Student: The target is 50S ribosomal protein L9 from Bdellovibrio bacteriovorus, with this sequence: MQRVAEAKKKKALAERQELLNKINGTTVTFKLAAGETDKLFGTVTTTDISKELQKMGHSVDRRDIHLEEPIKVLGQHKAVVRYSEGMEAKIQIAVERA

The starting binder is this nanobody: EVQLVESGGGLVQPGGSLRLSCTTSTSLSNIAAIGWYRQAPGKQRELVASIYSDGDTDYADSMKGRFTISRDNARNTVFLEMNNLTTEDTAVYYCNAYVFVGRIYTQAYWGQGTQVTVSS

How does it sit?

Tutor: All the structures and outcomes here are a structural model's predictions, plausible but unverified by experiment. Numbering runs sequentially along each chain.

The binder's A32 and A33 in CDR1, Y52 in CDR2 and Y98 in CDR3 surround F41, on a target loop. Along that loop, CDR2's D54 and D56 form salt bridges with K39, while framework residues Y37 and L47 meet E36. In CDR3, I104 and Y105 lie against a target strand at L32, and R103 reaches D48 on a target helix.

Student: Each trial is compared with the parent, the best design so far. What does D58Y in CDR2 do?

Tutor: It scores level with the parent and is not kept. The aspartate only grazes the target's E36 and T37. Tyrosine rests against E36 and removes a negative charge near it, but brings no evident benefit.

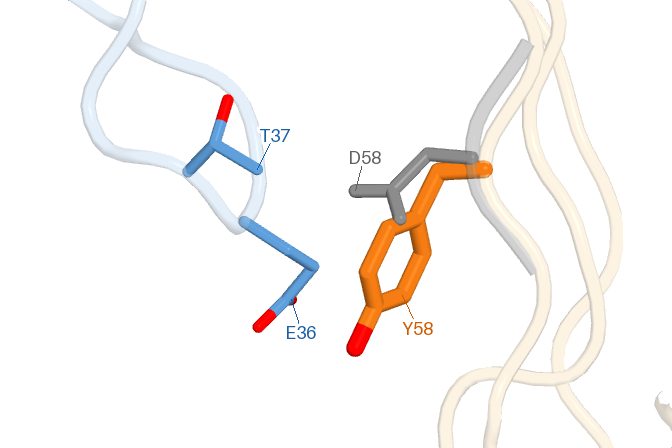
D58Y near the target's E36 and T37, with the old side chain gray, the new one orange and target residues blue. The close-ups each come from a single predicted structure, whose polar contacts are dashed; the text counts only contacts that most of the models share.

Student: And F100W, in CDR3?

Tutor: It is predicted to improve binding greatly, and becomes the parent. Phenylalanine hardly reaches the target's F41, whereas tryptophan settles against it. The larger ring system probably covers more of that hydrophobic side chain.

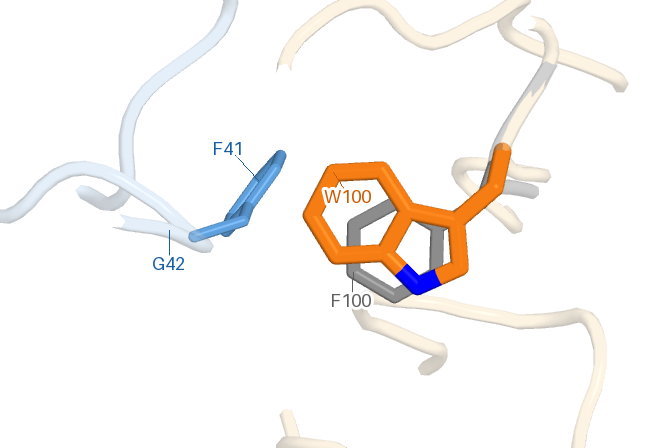
F100W with the target's F41 and G42.

Student: What about T106V, further along CDR3?

Tutor: That scores below the parent. Threonine brushes the target's A33 and F41, and the similarly sized valine makes fuller contact with F41. A nonpolar contact there looks suitable, so the contacts don't explain the loss.

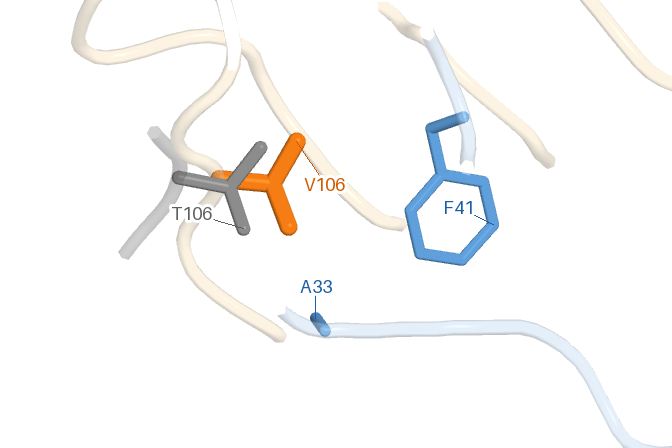
T106V with the target's A33 and F41.

Student: How do A32M and A33K fare together in CDR1?

Tutor: The calculation strongly disfavors them. Both alanines touch the target's F41, but the variant adopts a different pose: methionine meets H66, E68 and V80, and lysine forms a salt bridge with E68. The longer side chains may not fit at the original site.

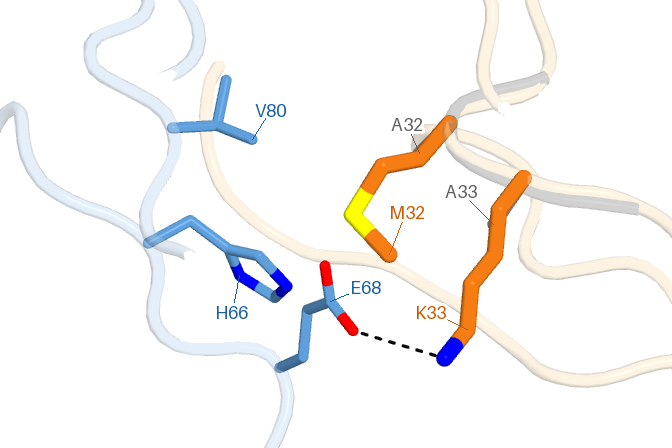
A32M and A33K with the target's H66, E68 and V80, the old binder laid onto the new pose.

Student: What happens with Y98N in CDR3?

Tutor: It is predicted to impair binding. Tyrosine spans the target's A33 and F41, while the smaller, polar asparagine keeps only F41. A ring seems better at bridging those nonpolar residues.

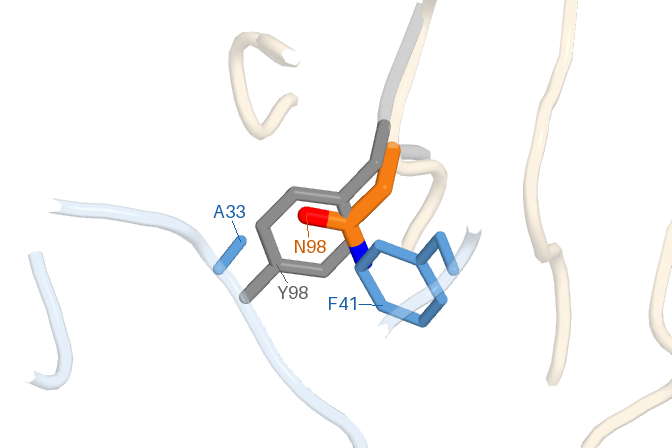
Y98N with the target's A33 and F41.

Student: And Y105K, in the same loop?

Tutor: It scores far below the parent. Tyrosine lies against the target's L32, and with lysine the binder has no reliable placement. A flexible, charged chain is probably a poor substitute for a ring against leucine.

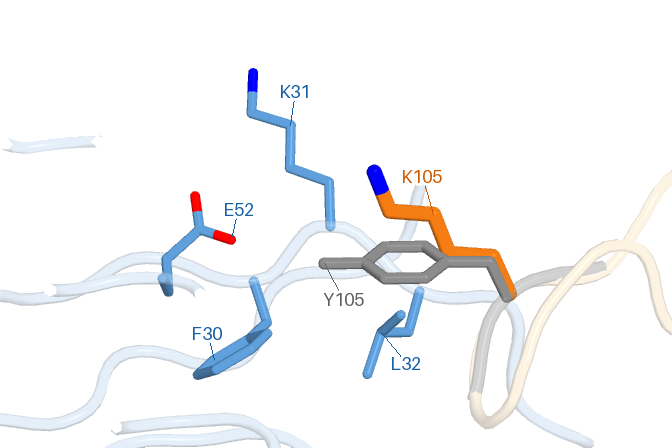
Y105K with the target's F30, K31, L32 and E52.

Student: What does R103H do in CDR3?

Tutor: Predicted binding is about unchanged, so arginine stays. It forms a salt bridge with the target's D48 and a hydrogen bond to the T43 backbone. Histidine offers just a hydrogen bond to D48, which apparently suffices.

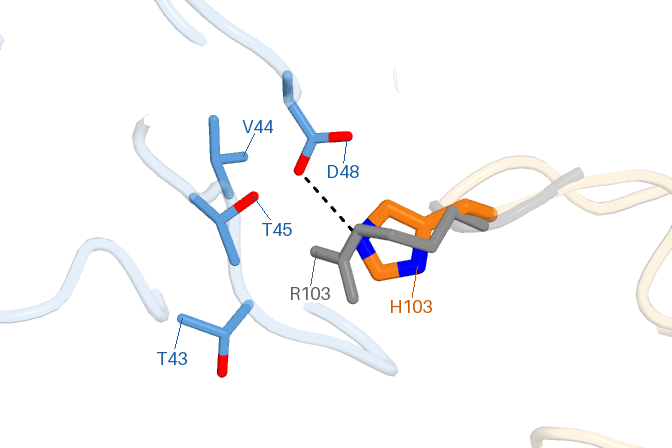
R103H with the target's T43, V44, T45 and D48.

Student: And I104S, next door?

Tutor: That is predicted to diminish binding sharply. Isoleucine nestles against the target's F30, L32 and D48, between strand and helix. With serine, the model cannot place the binder with confidence, likely because a small polar group leaves that largely hydrophobic patch uncovered.

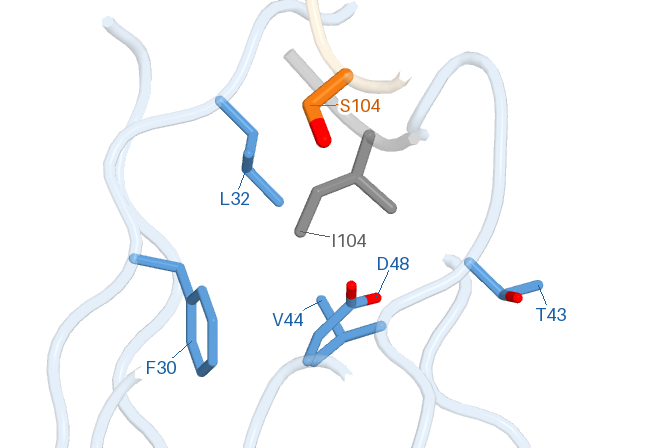
I104S with the target's F30, L32, T43, V44 and D48.

Student: What about D56R in CDR2 with Y98F?

Tutor: The pair roughly ties with the parent and is not adopted. Arginine replaces a salt bridge to the target's K39 with like charges close together. Phenylalanine keeps tyrosine's contacts with A33 and F41, and the binder's Y105 gains a hydrogen bond to the target's E52. Gains and losses may cancel.

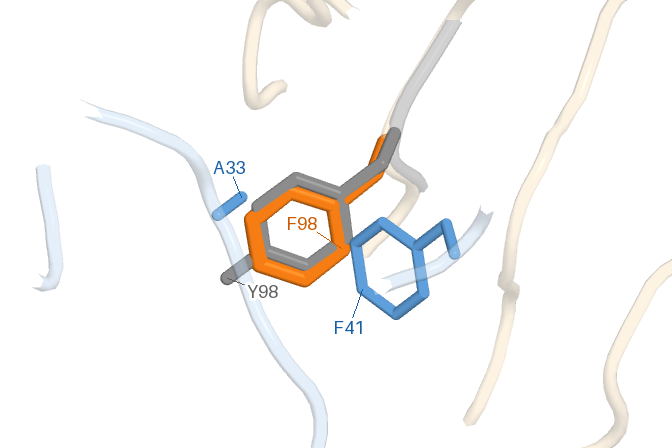
Y98F with the target's A33 and F41.

Student: Suppose A32P accompanies Y105K?

Tutor: The variant is predicted to bind far worse. The parent's alanine and tyrosine touch the target's F41 and L32 respectively, but no dependable pose emerges here. Y105K does comparable damage alone, so we learn little about proline.

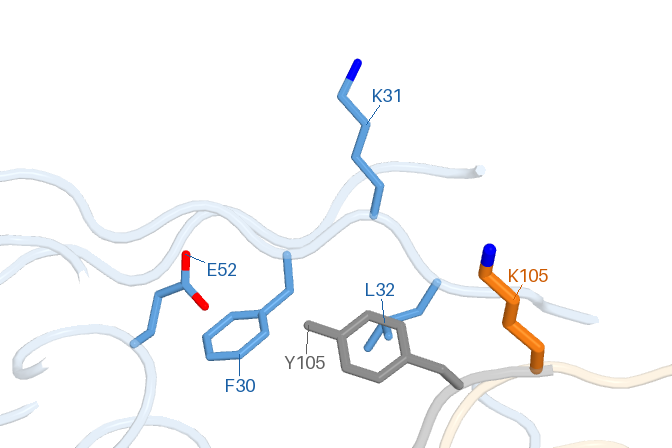
Y105K with the target's F30, K31, L32 and E52.

Student: How about R103I with Y105S?

Tutor: They are heavily disfavored by the calculation, and the pose is uncertain. Isoleucine cannot make arginine's polar bonds to the target's T43 and D48, and serine lacks the ring that covers L32. Either loss, or both, could be responsible.

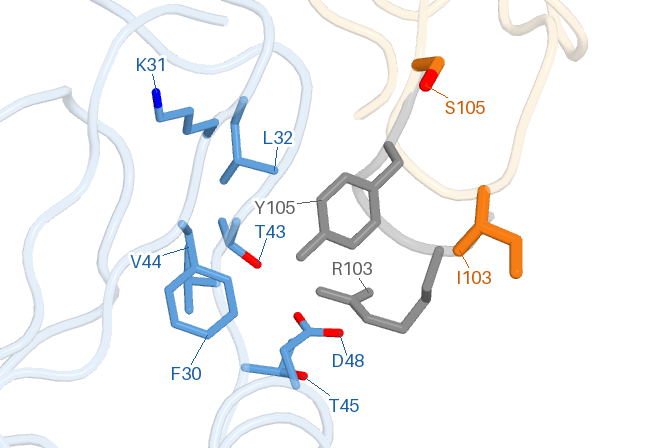
R103I and Y105S with the target's F30, K31, L32, T43, V44, T45 and D48.

Student: And D58W with Y98N?

Tutor: This combination scores below the parent. Tryptophan leans on the target's E36, which aspartate scarcely touches, while asparagine again keeps F41 and loses A33. Y98N is already disfavored alone, and tryptophan does not rescue it.

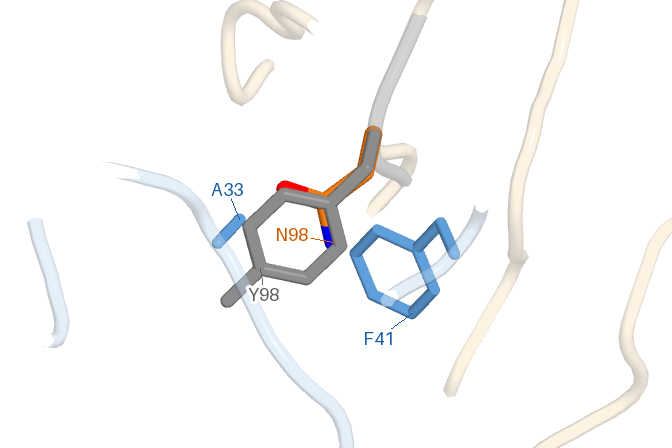
Y98N with the target's A33 and F41.

Student: What comes of A32E plus I104Y?

Tutor: They are predicted to impair binding severely, with no trustworthy pose. Glutamate puts a charge where alanine meets the target's F41, and tyrosine may be too bulky for isoleucine's place by F30, L32 and D48. Their effects can't be separated.

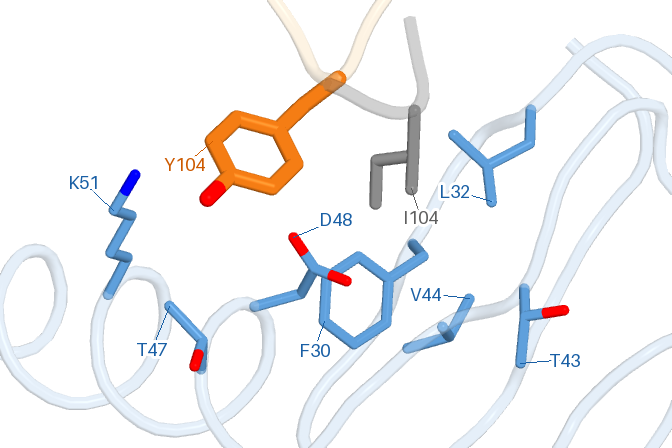
I104Y with the target's F30, L32, V44, D48 and neighbors, the variant laid onto the earlier design's pose.

Student: What does Y52G do in CDR2?

Tutor: The calculation is about indifferent, and the parent stands. Tyrosine touches the target's F41, whereas glycine makes no lasting contact. This ring evidently contributes little overall.

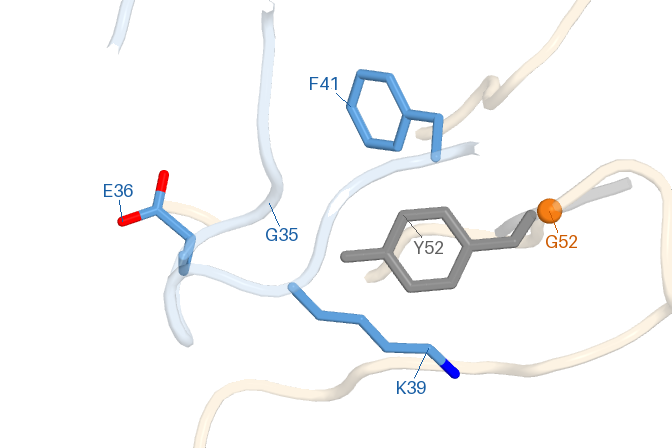
Y52G with the target's G35, E36, K39 and F41.

Student: And A33K together with W100I?

Tutor: That variant scores far below the parent, and its placement is unresolved. Both original residues contact the target's F41. Lysine adds length and charge while isoleucine removes the broad ring, so either could disrupt that cluster.

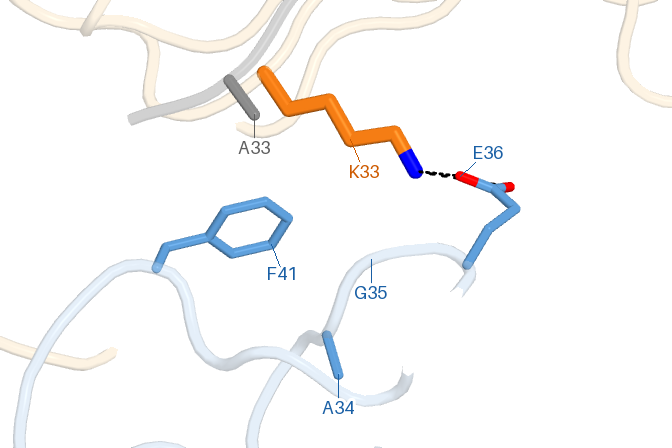
A33K with the target's A34, G35, E36 and F41.

Student: What about A108S, late in CDR3?

Tutor: It leaves predicted binding essentially as it is, and is not retained. Neither alanine nor serine has a steady hold on the target, so the added hydroxyl probably has little to act on.

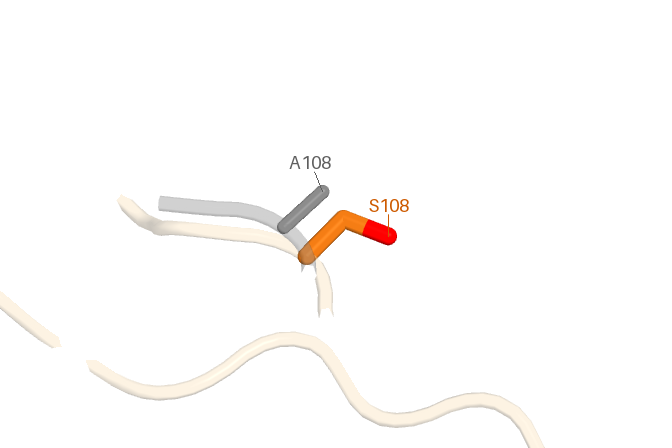
A108S, with no target residue close enough to draw.

Student: How does Y98F do alongside W100Y?

Tutor: The pair is predicted to bind much worse. F98 retains the target's A33 and F41, but Y100 trades tryptophan's packing against F41 for a hydrogen bond to its backbone. The binder's I104 loses F30 and D48 and picks up G42, while its T106 gains F41. Since Y98F appeared in a neutral pair earlier, W100Y is the likelier cause, though neither is tested alone.

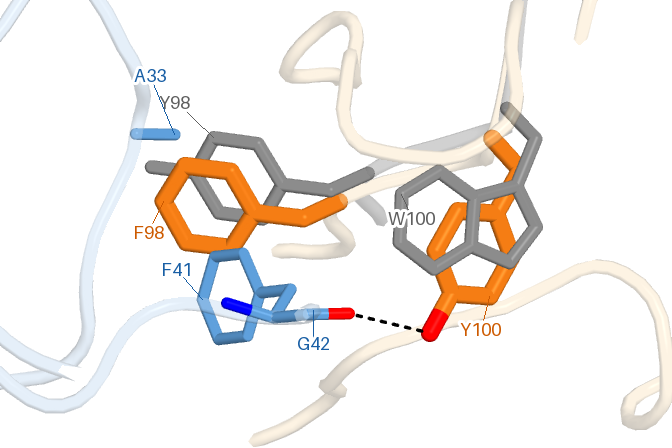
Y98F and W100Y with the target's A33, F41 and G42.

Student: And Y52Q?

Tutor: It is predicted to boost binding, and joins W100 in the parent. Like tyrosine, glutamine rests against the target's F41. Perhaps a flexible, polar chain suits this spot near E36 and K39 better than a ring or no side chain, but the contacts don't settle it.

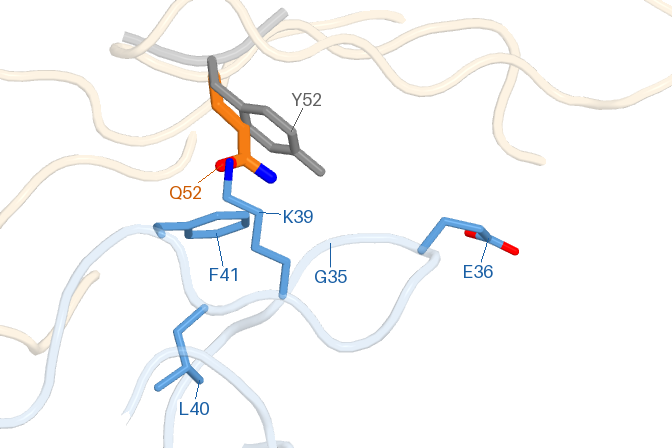
Y52Q with the target's G35, E36, K39, L40 and F41.

Student: What about D58F with A108K?

Tutor: Together they score above the parent, and both are kept. Aspartate only skims the target's G35 and E36, whereas phenylalanine lies against E36 and T37. Residue 108 still makes no steady contact. The ring is a tempting explanation, but D58Y was neutral on an earlier parent, and nothing isolates either replacement.

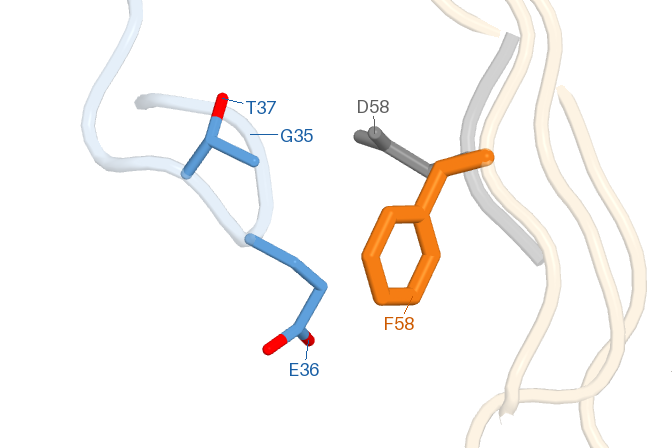
D58F with the target's G35, E36 and T37.

Student: Which design comes out best overall?

Tutor: The one carrying Y52Q, D58F, F100W and A108K. It has a confidently modelled interface and is predicted to bind far better than the start: EVQLVESGGGLVQPGGSLRLSCTTSTSLSNIAAIGWYRQAPGKQRELVASIQSDGDTFYADSMKGRFTISRDNARNTVFLEMNNLTTEDTAVYYCNAYVWVGRIYTQKYWGQGTQVTVSS

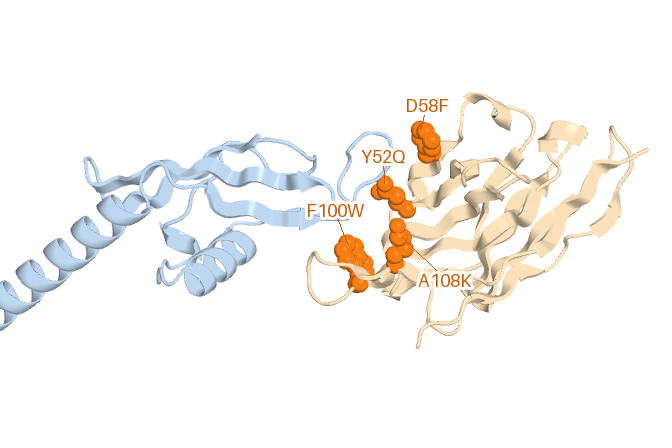
The final complex, with the target pale blue, the binder pale orange and side chains that differ from the start as orange spheres.

Student: So what does this target want from a binder?

Tutor: The predictions favor covering two hydrophobic areas. Around the target's F41, they prefer tryptophan at binder position 100, an aromatic ring at 98 and glutamine at 52. Alanines at 32 and 33 look safest, though they are only ever replaced in combinations. At the target's F30 and L32, they favor isoleucine at binder position 104 and tyrosine at 105.

At the edges, arginine or histidine at binder position 103 suits the target's D48. Aspartates at 54 and 56 complement K39, although the bridge from 56 may be dispensable. Phenylalanine at 58 and lysine at 108 are supported only as a pair.

The calculations argue against small polar residues at 98 or 104, lysine at 105, valine at 106 and, less certainly, long or charged side chains at 32 and 33 or smaller ones at 100.